# Tuning a nanobody against a Sel1 repeat protein

The target is a bacterial Sel1 repeat family protein.

Target sequence: MSGRGALVTNRFGWRWLLAAMMVLLSCPFSSAFADPSSRHQLQALAGQGDANAQWMLGQALLTGSLGETDEAEAVRWLQLAADQGHVLAQRDMGMLYEQGQGVTQDVLEAFFWYSLASRQDSSRARLRRDALAAMLTVEQHEAIAARLKGWRPRK

Starting nanobody, numbered sequentially along the chain: QVQLQESGGGLVAAGGSLRLSCAASGNISDAAFVGWYRQAPGKERELVASITSAGETYYADSVKGRFTISRDNAKNTVYLAMASLKPEDTAVYYCAALFLYDDDDDDYGLDIYFYWGQGTQVTVSS

The two are predicted to dock like this:
């Protein structure tokens, strides 16, 4: 099974996508199964610092879509993407800390990552941030606010 | 900016019920959460129950099963229904709301605002 792309859809449209679309799209998430060259390509891009590739690899390690799962390794890749400002990776880091999946559960860390994702209009992250807000003391809120104020995405 | 007004407190016999109301001057559905706190004589203020913007609720162990928090967005009001009251529930009850806003001075910062009501006394006689 491989959903596909570079060639055009019919003879009127095909010529405009010949070179560009062959490589990409359909990502990742679909229950598409591991193609060894696609897996190697994803790992190479993630290793080169591509934030979307890091997020995709982390997701695959959580779901097993490229083979076996590895939650600890998934956290490492998602952390790298989240540090670069990748909104879905930040939301995922919030979820992993909230649930203690691949990391020790930590409501403060979950609140921090959900807060970053919510600034980029992740409505799911905003709802989870608000839910966790009740669990923090005033002092903990102040500490997180201070941490957020100086935070910048890594380049 | 937001004012909170509690009502519904009073004197009640042990085993009785009360319903507290917290009416807000601002849009209460925009709050990250609204909570009921209480402060008994000689004790620190403690969170009793809260409800988040998504409708998730929290209850302190001491009141779980006896108290119910709810929100009526149309009336811009949050309620605390208190049943099976005990003398140890005697306290001043405060409504509080937490608002989280984007920090205008920082791309990722949050401004955090807690608003408090004036409190309403609940006294449970033994």
């Amino acid at each position: 099974m491989s959903g596909r792309g570079a060639l055009v859809t019919n003879r009127f449209g095909w010529r405009w996508l010949l070179a560009a679309m062959m490589v990409l799209l359909s990502c990742p998430f679909s229950s598409a199964f591991a193609d060894p060259s696609s897996r190697h390509q994803l790992q190479a891009l993630a290793g080169q610092g591509d934030a979307n590739a890091q997020w995709m690899l982390g997701q695959a390690l959580l779901t097993g879509s490229l083979g076996e799962t590895d939650e600890a390794e998934a956290v490492r890749w998602l952390q790298l993407a989240a540090d670069q400002g990748h909104v879905l990776a930040q939301r995922d880091m919030g979820m992993l800390y909230e649930q203690g999946q691949g990391v020790t559960q930590d409501v403060l860390e979950a609140f921090f990552w959900y807060s970053l994702a919510s600034r980029q209009d992740s409505s799911r992250a905003r709802l989870r941030r608000d839910a966790l807000a009740a669990m923090l003391t005033v002092e903990q809120h102040e500490a997180i606010a201070a941490r957020l104020k100086g935070w910048r995405p890594r380049k | 900016q937001v004012q909170l007004q509690e009502s519904g407190g009073g004197l009640v016999a042990a085993g009785g019920s009360l319903r507290l109301s917290c009416a807000a001057s601002g849009n209460i559905s925009d709050a990250a959460f609204v909570g009921w706190y209480r402060q008994a004589p000689g004790k620190e203020r403690e969170l009793v129950a809260s409800i988040t913007s998504a409708g998730e609720t929290y209850y302190a162990d001491s009141v779980k099963g006896r108290f119910t928090i709810s929100r009526d967005n149309a009336k811009n009001t949050v309620y605390l229904a208190m049943a099976s009251l005990k003398p140890e529930d005697t306290a001043v009850y405060y409504c509080a709301a937490l608002f989280l806003y984007d920090d205008d001075d920082d791309d990722y910062g949050l401004d955090i605002y807690f608003y408090w009501g004036q409190g309403t006394q609940v006294t449970v006689s033994s």

All structures and binding effects here are computed, and only experiments could confirm them.

## A32E

The nanobody's A32, in CDR1, rests against target D130. Does A32E help or hurt?

Prediction: It hurts badly. No reliable binding pose emerges, probably because glutamate puts extra bulk and negative charge beside an aspartate.

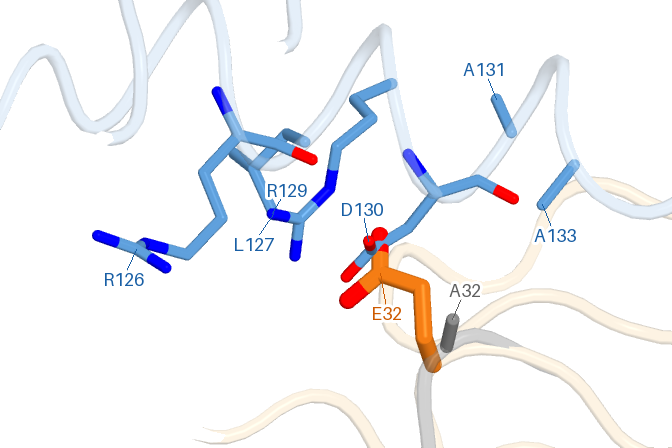
A32E overlaid on the parent's pose near target D130, with the old side chain gray, the new one orange and target residues blue. The close-ups each come from a single predicted structure, whose polar contacts are dashed; the text goes by what most predictions agree on, which may be fewer bonds.

## G109Q

In CDR3, G109 forms a backbone hydrogen bond with target R119. Does G109Q improve or worsen binding?

Prediction: It worsens it greatly, leaving no dependable pose. The loop may need glycine's small size or unusual backbone angles to reach the arginine.

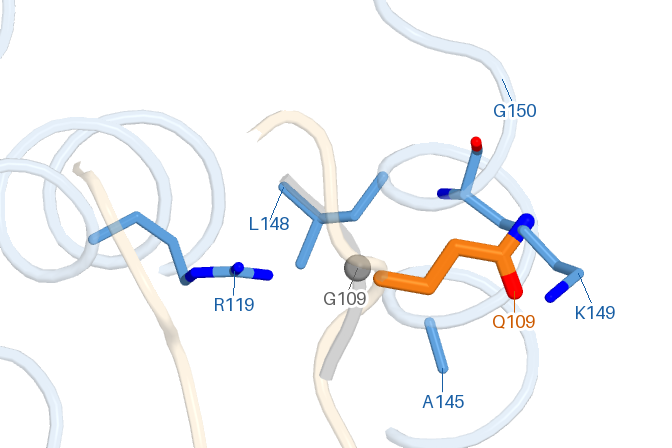
G109Q overlaid on the parent's pose near target R119 and L148.

## D106E

D106, in CDR3, makes a salt bridge with target R152, a backbone hydrogen bond with R119 and a packing contact with K149. Should we worry about D106E?

Prediction: Yes, binding weakens. The R152 bridge disappears, as does one between nanobody D103 and target K149. The charge is unchanged, so the extra length probably misplaces it.

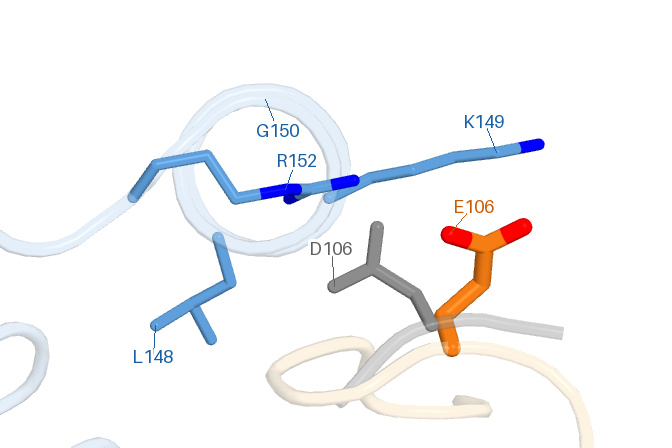
D106E with target K149 and R152.

## L98F+F114W

In CDR3, L98 touches target H141, while F114 touches V138 and H141. Does L98F+F114W help or hurt?

Prediction: It helps, and this mutant becomes the parent. F98 keeps H141 and adds target A133, while W114 retains only V138. Nanobody S53 loses its hydrogen bond to target D130. Larger rings may cover this helical surface better, but neither substitution can be credited alone.

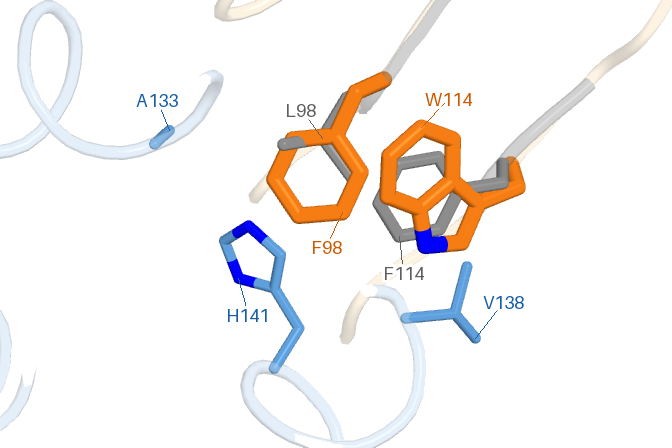
L98F+F114W with target A133, V138 and H141, the old binder overlaid on the new pose.

## F33Y+D102Y

F33, in CDR1, lies against target A133 and A134. D102, in CDR3, packs against target R119 and forms a salt bridge with it. Is F33Y+D102Y better or worse for binding?

Prediction: Much worse, with no credible pose. One substitution brings a hydroxyl to a nonpolar patch and the other removes a charge partner, so either could be responsible.

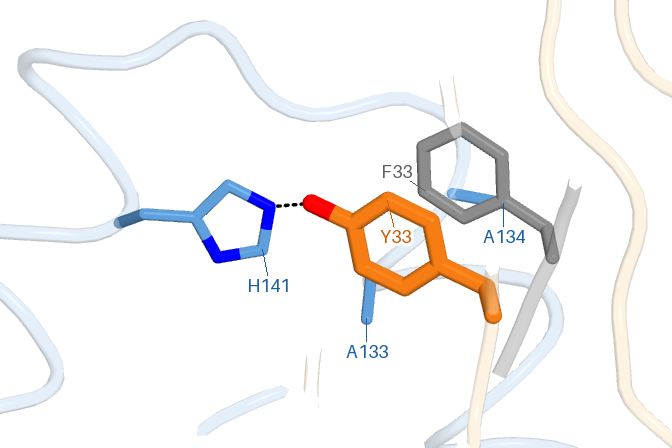
F33Y, from the double mutant, with target A133, A134 and H141.

## D107P

D107, in CDR3, hydrogen-bonds to target R119 through the backbone. Is D107P cause for concern?

Prediction: No, it should enhance binding, and it joins the parent. Proline preserves the hydrogen bond and adds packing against target R152. Its ring may also steady the loop.

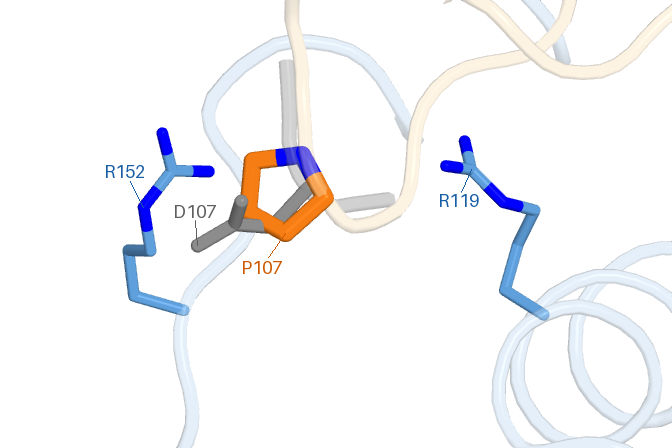
D107P with target R119 and R152.

## F33Y

This mutant changes only F33, the ring against target A133 and A134. Does F33Y help or hurt by itself?

Prediction: It hurts a great deal. Tyrosine touches both alanines, so the contacts do not explain the drop, though its hydroxyl may be poorly accommodated. F33Y could account for the earlier double mutant's result, leaving the effect of D102Y unknown.

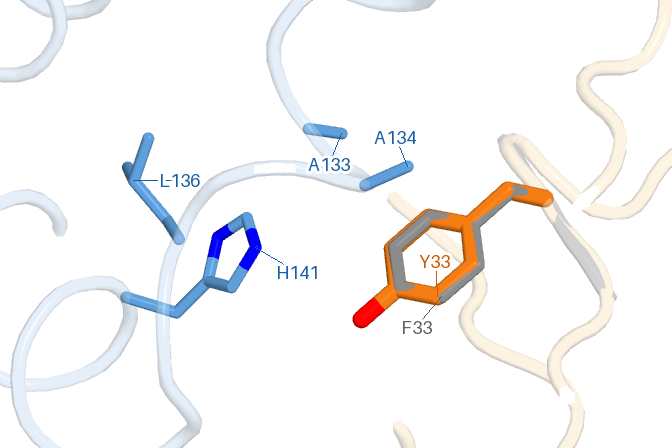
F33Y with target A133, A134 and L136, the old binder overlaid on the new pose.

## P107K

The parent's P107 packs against target R152 and holds the backbone hydrogen bond to R119. Does P107K improve or worsen binding?

Prediction: It worsens it. The hydrogen bond survives, but the R152 packing goes. A flexible, positive side chain probably sits poorly near two arginines.

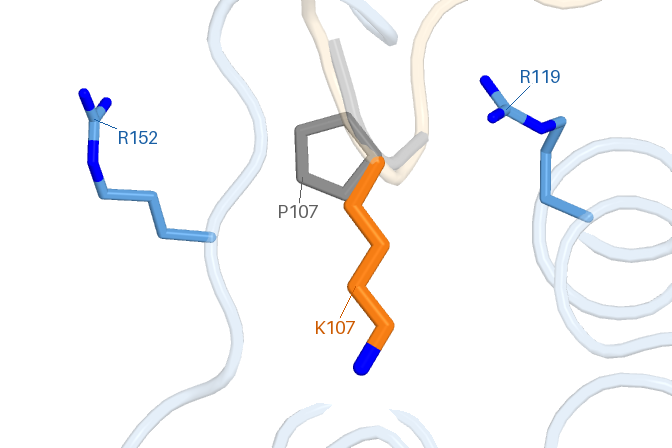
P107K with target R119 and R152.

## F33I

F33I swaps the nanobody's ring against target A133 and A134 for a branched side chain. Should we fear for binding?

Prediction: Yes, it declines, though less than with tyrosine. Both alanine contacts remain. Together, these mutants suggest that the patch prefers a flat, wholly nonpolar ring.

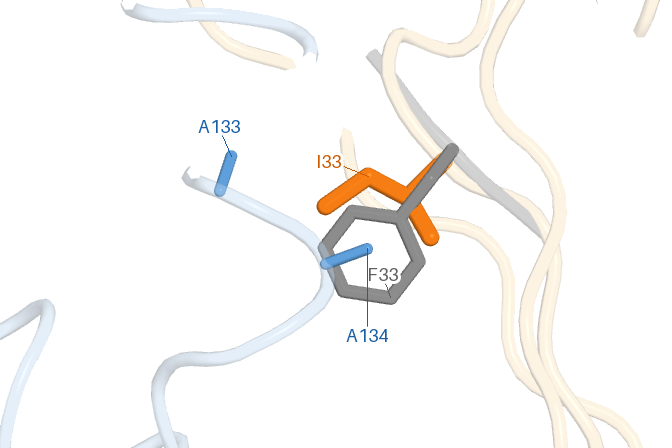
F33I with target A133 and A134, the old binder overlaid on the new pose.

## P107R

Nanobody P107 contacts target R119 and R152. Does P107R help or hurt?

Prediction: It hurts. Like lysine, arginine keeps the R119 hydrogen bond and loses the R152 packing. Negative aspartate also trails proline, so the ring's shape likely matters beyond any charge effect.

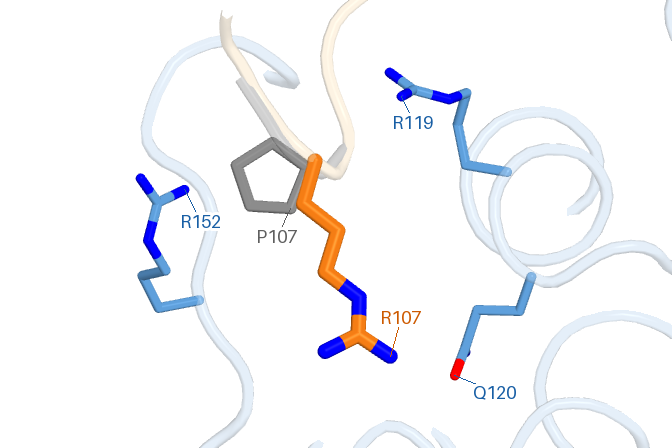
P107R with target R119, Q120 and R152.

## Y108E

Y108, in CDR3, nestles among target L116, Q120, W151 and P153. Is Y108E better or worse for binding?

Prediction: Far worse, and no convincing pose is found. A charged glutamate probably cannot replace a broad ring among these mostly nonpolar neighbors.

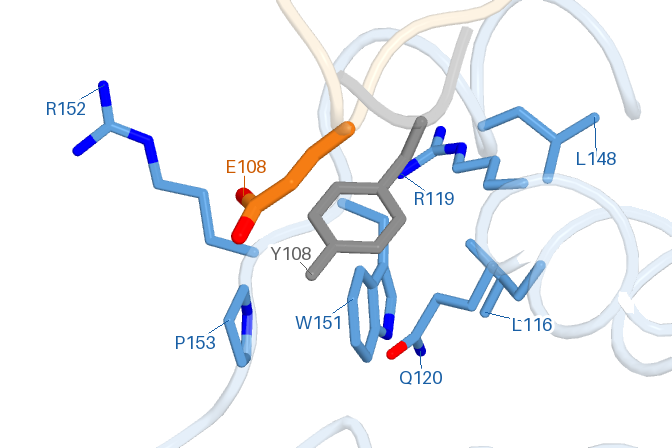
Y108E with target L116, Q120, W151 and P153.

## D106L

Besides its contacts with target R119, K149 and R152, the parent's D106 now hydrogen-bonds to the backbone of target G150. Should D106L worry us?

Prediction: Yes, binding falls sharply. Leucine keeps only the K149 packing, and nanobody P107 loses touch with R152. A new salt bridge from nanobody D111 to K149 does not compensate. With glutamate also worse, the site seems to need both aspartate's charge and its short reach.

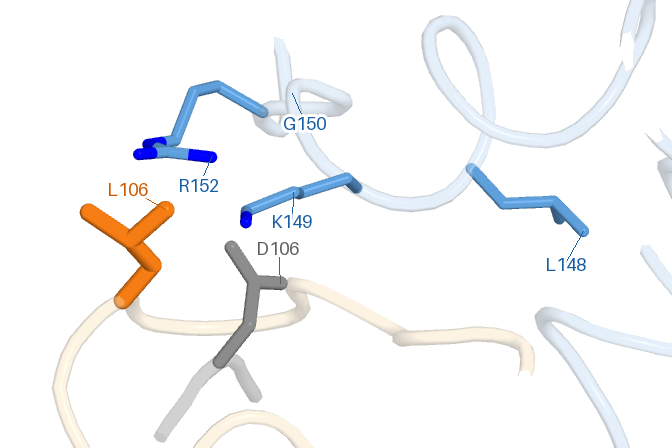
D106L with target K149, G150 and R152.

## S50V

S50, in CDR2, only grazes target A134. Does S50V help or hurt?

Prediction: Neither, and the parent stays. Valine is just as peripheral, which may explain the tolerance. Elsewhere, nanobody T52 gains contact with target A131 and S53 regains its hydrogen bond to target D130, while nanobody I112 loses contact with target E142.

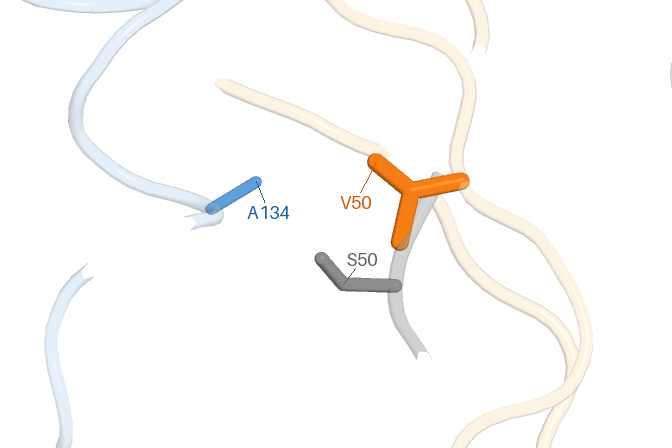
S50V with target A134.

## T52R

T52, also in CDR2, brushes target D130 and A131. Does T52R improve or worsen binding?

Prediction: It worsens it considerably. Arginine packs against A131 without forming a salt bridge to D130, and nanobody I112 loses contact with target E142. These small changes hardly explain the drop, though the long side chain may crowd the site.

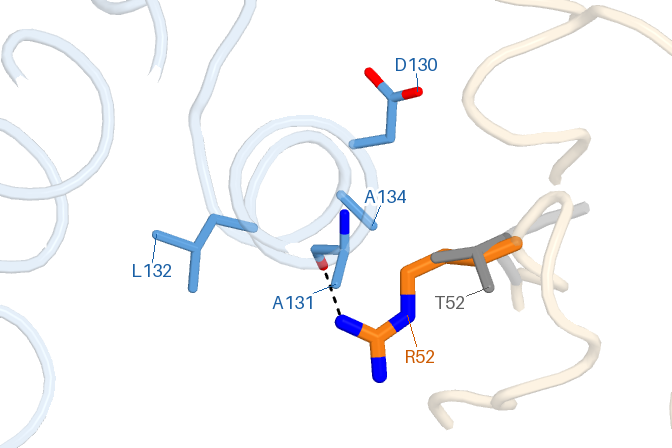
T52R with target D130 and A131.

## I112P

I112, in CDR3, leans on target H141 and E142. Might I112P wreck binding?

Prediction: No, it should strengthen it greatly, and this mutant becomes the parent. Proline packs against target H141 and A145. Nanobody L110 adds contacts with target S115 and R119, and nanobody E56 adds one with target A131. These wider gains suggest that proline settles the loop into a better fit.

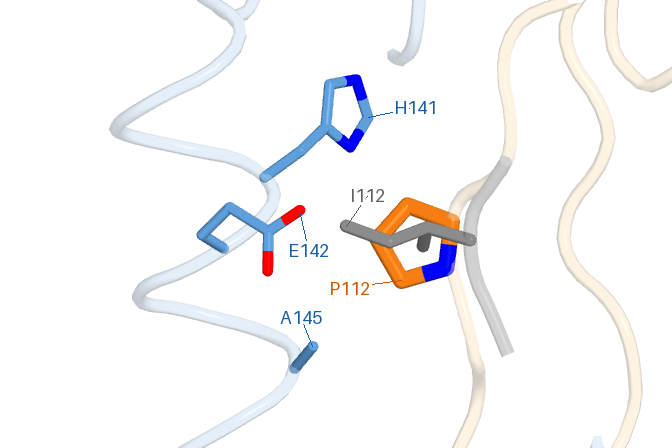
I112P with target H141, E142 and A145.

## P107W+G109Q

Nanobody P107 and G109 both make backbone hydrogen bonds with target R119, and P107 also touches R152. Does P107W+G109Q help or hurt?

Prediction: It hurts severely, with no trustworthy pose. G109Q alone did the same to the starting design, so tryptophan's own effect cannot be separated.

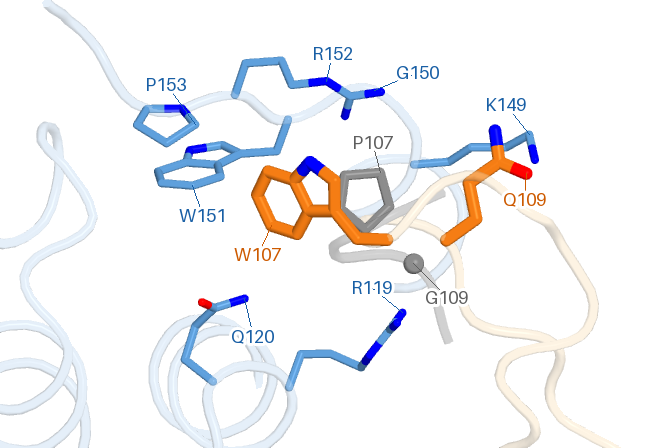
P107W+G109Q overlaid on the parent's pose near target R119 and R152.

## What this target wants from a binder

The best design carries L98F+D107P+I112P+F114W. It has a confidently modelled interface and is predicted to bind far better than the starting nanobody.

Final sequence: QVQLQESGGGLVAAGGSLRLSCAASGNISDAAFVGWYRQAPGKERELVASITSAGETYYADSVKGRFTISRDNAKNTVYLAMASLKPEDTAVYYCAAFFLYDDDDDPYGLDPYWYWGQGTQVTVSS

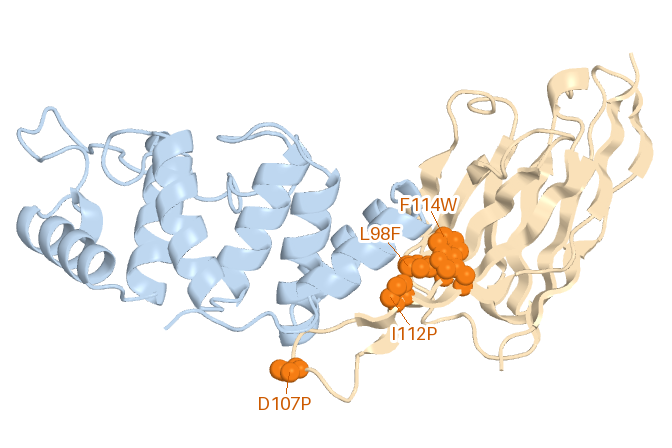
The final complex, with the target pale blue, the nanobody pale orange and the substituted side chains as orange spheres.

The predictions favor an interface carried mainly by CDR3. Facing target R119 and the loop from K149 to P153, the nanobody does best with a short acid at 106, proline at 107, an aromatic ring at 108 and glycine at 109. Nanobody D102 and D103 add salt bridges to target R119 and K149, though neither was tested alone.

Along the target's helices, the models favor nonpolar packing: nanobody P112 against H141 and A145, the F98 and W114 pair across A133, V138 and H141, and F33 on A133 and A134. Nanobody positions 32 and 52 seem best kept small, while 50 tolerates valine.

The predictions argue against long, charged side chains at nanobody positions 32, 52, 107 and 108, and against glutamine at 109. They also disfavor lengthening or neutralizing D106 and replacing F33, even with a residue as similar as tyrosine.